Designing a minibinder for a Hibiscus transposon polyprotein

The binder covered a mostly helical surface of its target, where aromatic and aliphatic side chains lay among serines and charged residues. That target was the retrovirus-related Pol polyprotein from transposon TNT 1-94 of Hibiscus trionum, possibly just one domain of it.

Target sequence: MKTKFEGIARVKRPTLQALRRDFEILKMKTSETIIEYFARVMSTSNKMRSNGEQMKDVTIVEKILRMLTEKFNYVVVSIEESKDIDALTIDGLQSSLIVHERKFHKL

Starting 71-residue minibinder: MLSKRLKRIIKKQAREARKKYGDEGTEAFKESSFQIIQKLYKEDLEARGIDSKEAIKELAKEFKKIFAEAQ

All structures and statements about binding here came from calculation, with no experiment behind them. Each variant was made from the incumbent, the best design so far, and compared with it. Residues named with numbers below 50 belong to the binder, and those above 70 to the target.

1. Asp44 to Ile, in the binder's second helix, left predicted binding about the same. The aspartate had only grazed target Ser82, whereas isoleucine rested against Asp84. A few contacts appeared elsewhere, but binder Phe29 and Ser32 lost interactions with target His100, so gains and losses may have cancelled. The starting design stayed.

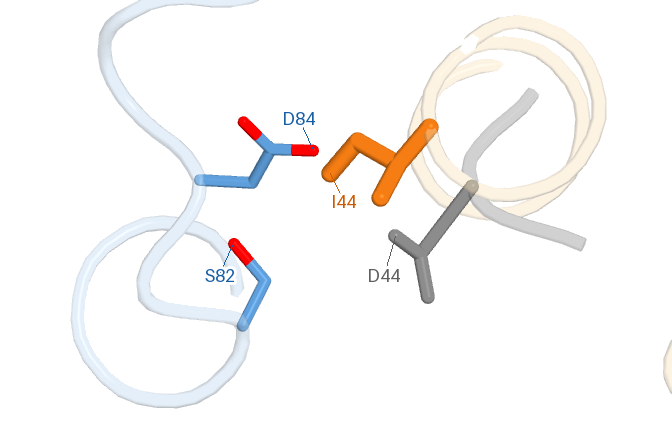
Asp44 to Ile near target Ser82 and Asp84, with the old side chain gray, the new one orange and target residues blue. Only one of the repeated predictions is pictured each time, with dashes for its possible hydrogen bonds; the discussion ignores those that don't recur across predictions.

2. Ser33 to Glu, also in the second helix, was predicted to bind far more weakly. The small serine had sat against target Tyr74, and the variant could not be placed reliably on the target. A longer, charged side chain probably fitted badly beside that ring.

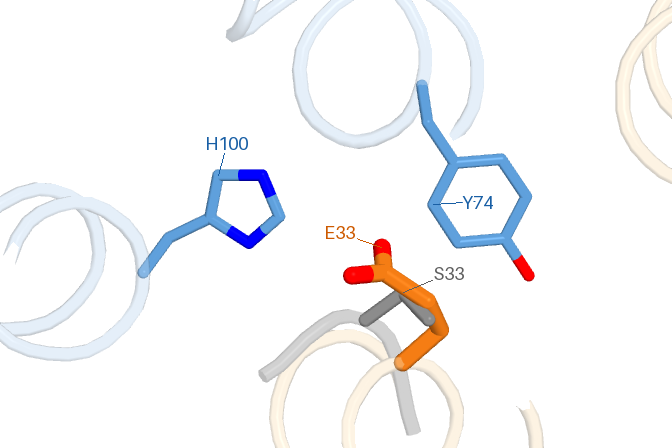
Ser33 to Glu, with target Tyr74 and His100.

3. With Gly25 to Met, Phe29 to Leu and Tyr41 to Asp, the binder was expected to bind much more weakly. Of these second-helix residues, Phe29 had been the most engaged, meeting target Tyr74, His100 and Phe104. No dependable complex emerged. Losing the phenyl ring was a plausible cause, though not an isolated one.

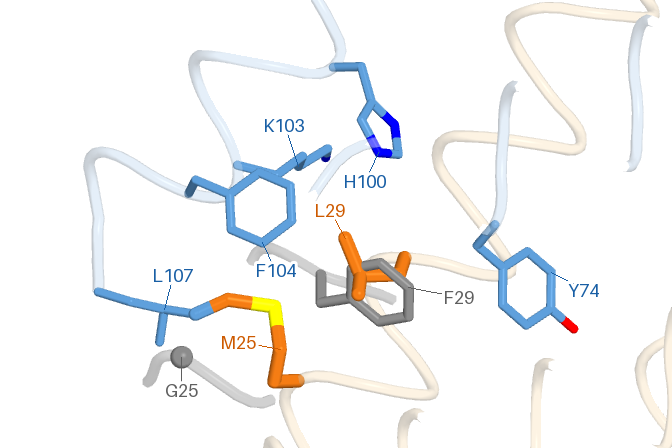
Phe29 to Leu and Gly25 to Met, with target Tyr74, His100, Phe104 and Leu107.

4. Ser3 to His with Phe29 to Met was also predicted to bind far more weakly. Ser3, in a loop near the binder's start, had hydrogen-bonded to target Glu81, and flexible methionine lacked the flat face of Phe29. The modelled placement was too uncertain to show which change mattered.

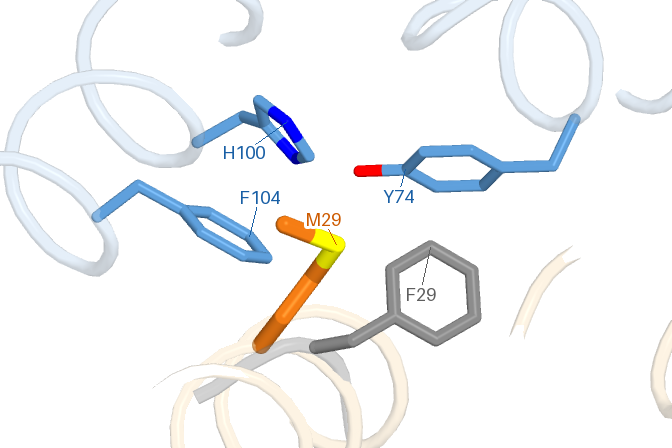
Phe29 to Met laid onto the earlier design's pose, beside target Tyr74, His100 and Phe104.

5. Pairing Ser3 to Arg with Phe29 to Leu gave much weaker predicted binding. Again there was no trustworthy bound arrangement. Both the hydrogen bond to target Glu81 and the aromatic packing were put at risk, so neither replacement could be blamed alone.

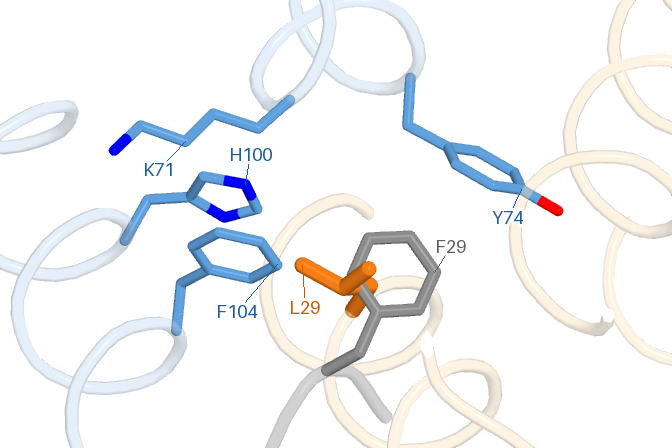
Phe29 to Leu among target Lys71, Tyr74, His100 and Phe104.

6. Tyr41 to Phe, in the second helix, was predicted to bind more tightly and became the incumbent. Tyrosine had made no consistent target contact, while phenylalanine settled against Ser82. Dropping the hydroxyl may have let the ring approach without shedding bound water. The gain came despite some lost contacts with target Tyr74 and His100.

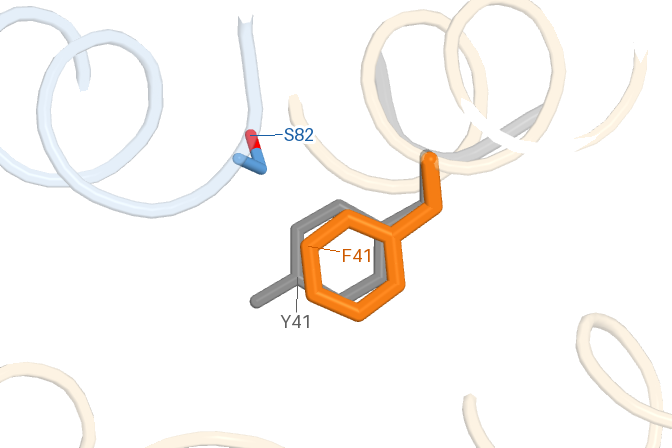
Tyr41 to Phe beside target Ser82.

7. Ser32 to Ala with Lys39 to Met tightened predicted binding again, and both were carried forward. In the incumbent, Ser32 had hydrogen-bonded to target Tyr74 and touched His100 and Lys103; alanine kept only Lys103. Lys39 had brushed target Gly92 and Ser96, and methionine found no steady partner. These contacts did not explain the gain, though alanine generally suits a helix better than serine.

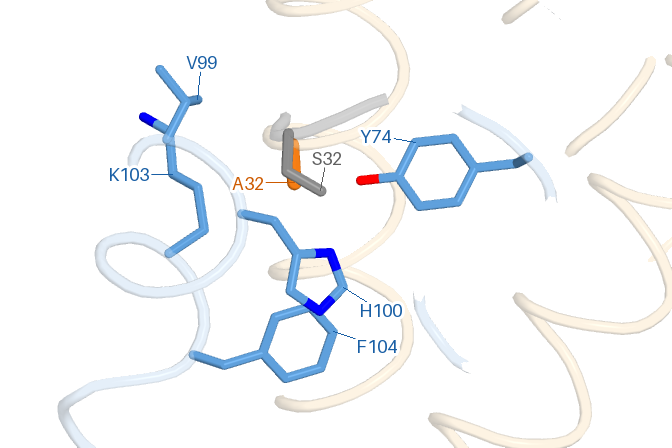
Ser32 to Ala, with target Tyr74, His100 and Lys103.

8. The variant carrying Tyr21 to Lys, Glu24 to His and Glu43 to Arg was predicted to bind far more weakly. Tyr21 had covered target Phe104 and Leu107, Glu24 had touched Leu107, and Glu43 had formed a salt bridge with Lys83. No reliable complex remained, perhaps because of the lost ring, the reversed charge near Lys83, or both.

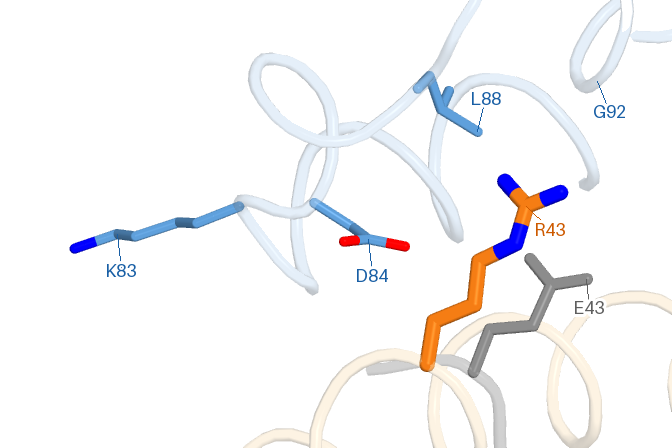
Glu43 to Arg, with target Lys83, Asp84, Leu88 and Gly92.

9. Ala28 to Val, Ile36 to Val and Asp44 to Met produced a new incumbent, predicted to bind more tightly. Along the second helix, Val28 added target Leu107 to its contacts with Lys103 and Phe104, while Val36 kept all of isoleucine's partners. Met44 lay against target Ser82, Ala87 and Leu88, where aspartate had only skimmed the surface. Wider nonpolar coverage probably helped, although no replacement was tested alone.

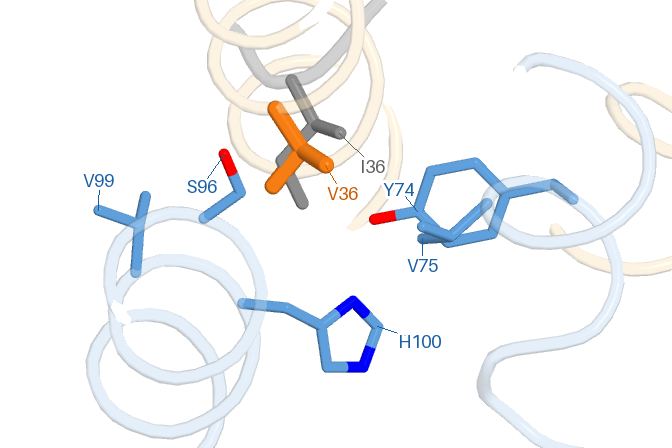
Ile36 to Val among target Tyr74, Val75, Ser96, Val99 and His100.

10. After Ile9 to Thr, Glu24 to Arg and Phe29 to Pro, the design was expected to bind much more weakly. Ile9, in the first helix, had contacted target Tyr74 and Val77, and threonine offered less nonpolar surface. Proline removed the Phe29 ring and may have kinked the second helix, but no credible complex was available to check.

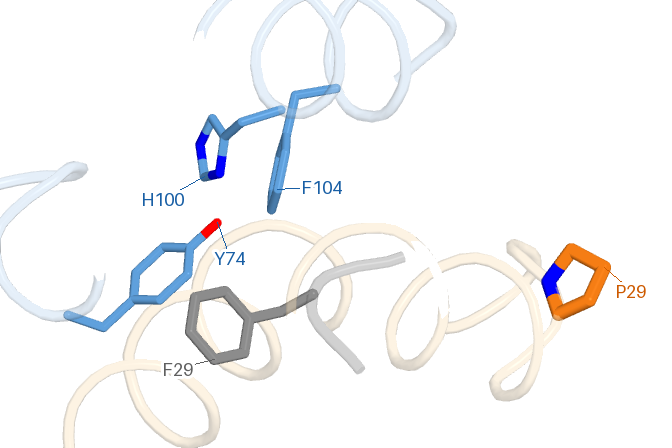
Phe29 to Pro laid onto the earlier design's pose, near target Tyr74, His100 and Phe104.

11. Leu6 to Gln with Ala32 to Leu weakened predicted binding greatly. Leu6 had rested on target Tyr74, Val77 and Ser78; glutamine left Tyr74 and hydrogen-bonded to the backbone of the other two. Leu32 added target Phe104. Meanwhile binder Ile9 lost Tyr74 and Gln13 lost its bond to the Lys71 backbone, suggesting that the first helix had shifted unfavorably.

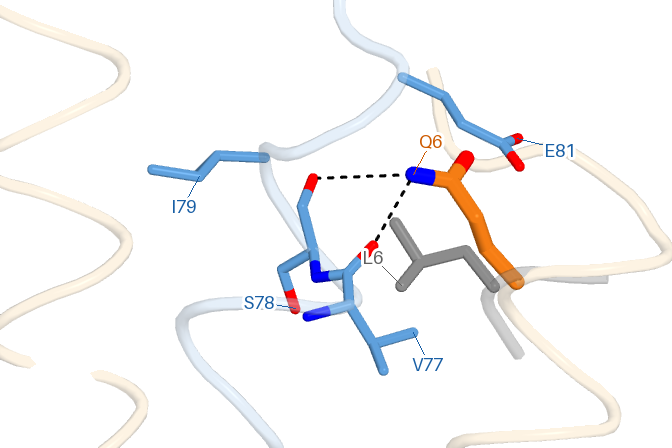
Leu6 to Gln, with the old binder laid onto the new pose, beside target Val77, Ser78 and Glu81.

12. Phe29 to Leu on its own was predicted to bind far more weakly. Leucine still reached target Tyr74 and Phe104 but traded His100 for Lys71. This aromatic cluster apparently needed a broad ring as well as hydrophobicity, and the same replacement could have accounted for variants 3 and 5.

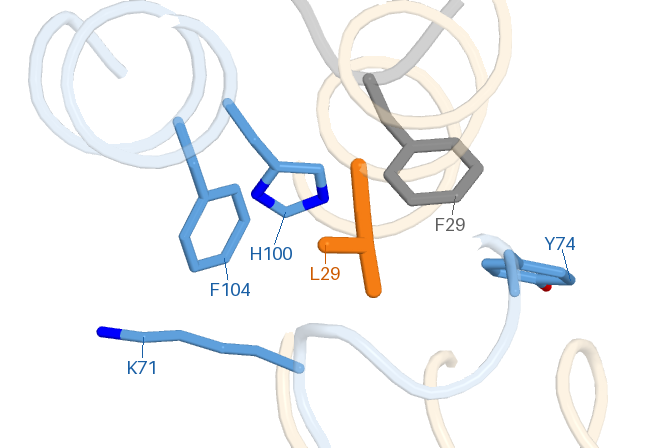
Phe29 to Leu, with target Lys71, Tyr74, His100 and Phe104.

13. Much weaker binding was predicted for Phe29 to Gln, Ala32 to Val and Ala47 to Leu. The alanines had touched target Lys103 and Ala87 respectively, and the variant had no convincing placement. Added bulk may have contributed, but given variant 12, exchanging the ring for a polar amide was the likelier cause.

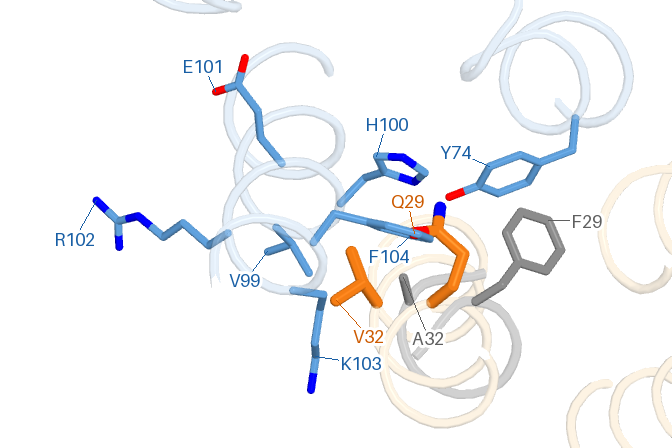
Ala32 to Val and Phe29 to Gln laid onto the earlier design's pose, near target Tyr74, His100, Lys103 and Phe104.

14. Ile9 to Val, Val28 to Ala and Met44 to Asp were together predicted to bind more weakly. Val9 exchanged target Val77 for Asn73, Ala28 kept only Phe104, and Asp44 gave up Ala87 and Leu88. Binder Leu40 and Glu43 also lost Leu88. Undoing two of variant 9's replacements thus thinned the nonpolar packing, a likely reason for the decline.

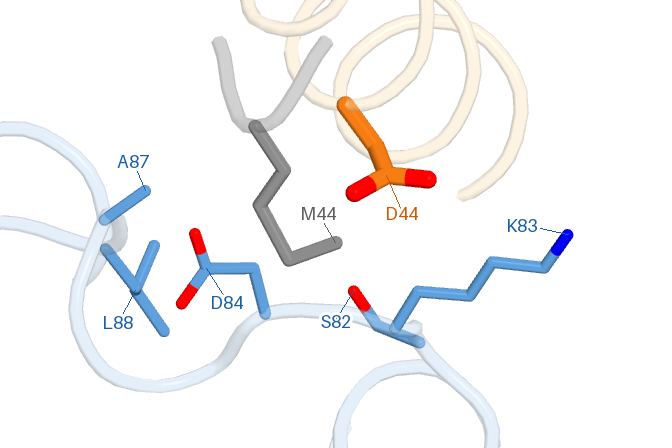
Met44 to Asp, with target Ser82, Lys83, Asp84, Ala87 and Leu88.

15. Leu6 to Ala, Ile9 to Val and Gln38 to Lys left predicted binding essentially unchanged, and the incumbent stayed. Ala6 retained target Val77 and Ser78, Val9 met Asn73, Tyr74 and Val77, and position 38 had no lasting contact either way. Because Val9 was tolerated here, variant 14's decline more probably arose at position 28 or 44.

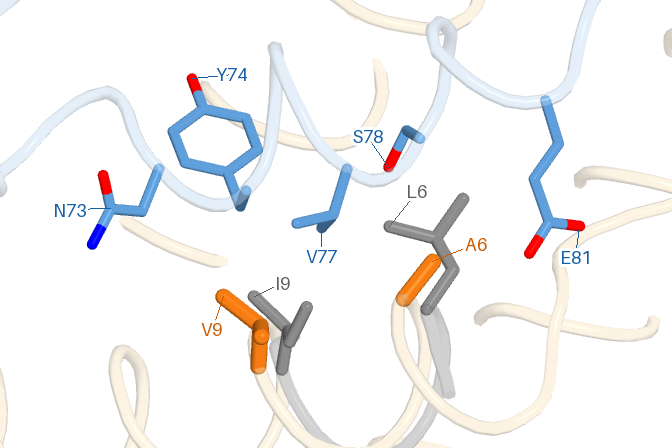
Ile9 to Val and Leu6 to Ala, with target Asn73, Tyr74, Val77 and Ser78.

16. Ile9 to Trp with Val28 to Ser was predicted to bind far more weakly. No bound structure could be trusted. Tryptophan may have been too large for isoleucine's place against target Tyr74 and Val77, while serine offered little to replace valine's packing against Lys103, Phe104 and Leu107.

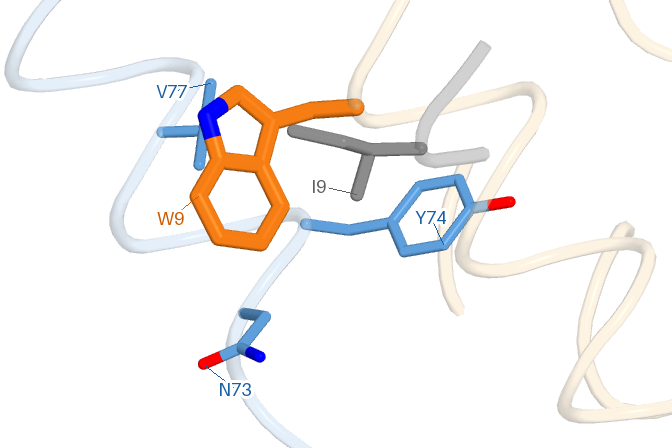
Ile9 to Trp beside target Asn73, Tyr74 and Val77.

The best design was variant 9, predicted to bind far more tightly than the start. It carried Ala28 to Val, Ser32 to Ala, Ile36 to Val, Lys39 to Met, Tyr41 to Phe and Asp44 to Met.

Final sequence: MLSKRLKRIIKKQAREARKKYGDEGTEVFKEASFQVIQMLFKEMLEARGIDSKEAIKELAKEFKKIFAEAQ

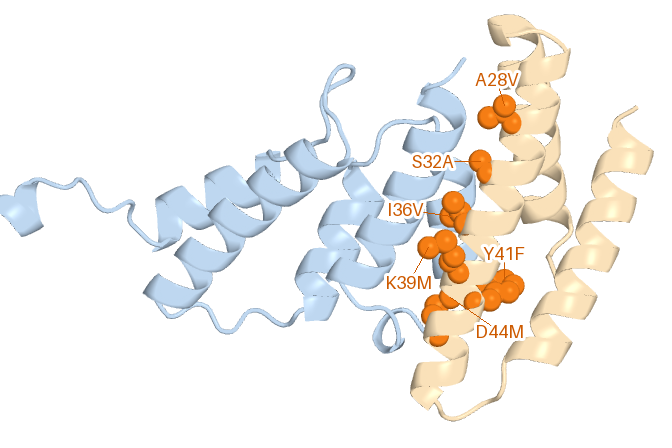
The final complex, with the target pale blue, the binder pale orange and side chains that differ from the start as orange spheres.

The predictions favored a binder built around target Tyr74 and Phe104. The clearest requirement was phenylalanine at binder position 29, touching both rings and His100. Small Ser33, aliphatic residues at 6, 9, 36 and 37, and Gln13, which hydrogen-bonded to the target backbone, also gathered around Tyr74. Phenylalanine was preferred to tyrosine at 41, although its Ser82 contact did not persist in the final model.

Further out, the models favored nonpolar coverage, with valine at 28 reaching target Leu107 and Leu40 and Met44 meeting Leu88. Val28, Ala32, Val36, Met39 and Met44 earned support only in combinations, and isoleucine at 44 brought no gain. The predictions argued most directly against losing the ring at 29 or putting glutamate at 33. With less certainty, they also discouraged polar residues at 6, 9, 21 or 28, great bulk at 9 and a reversed charge at 43.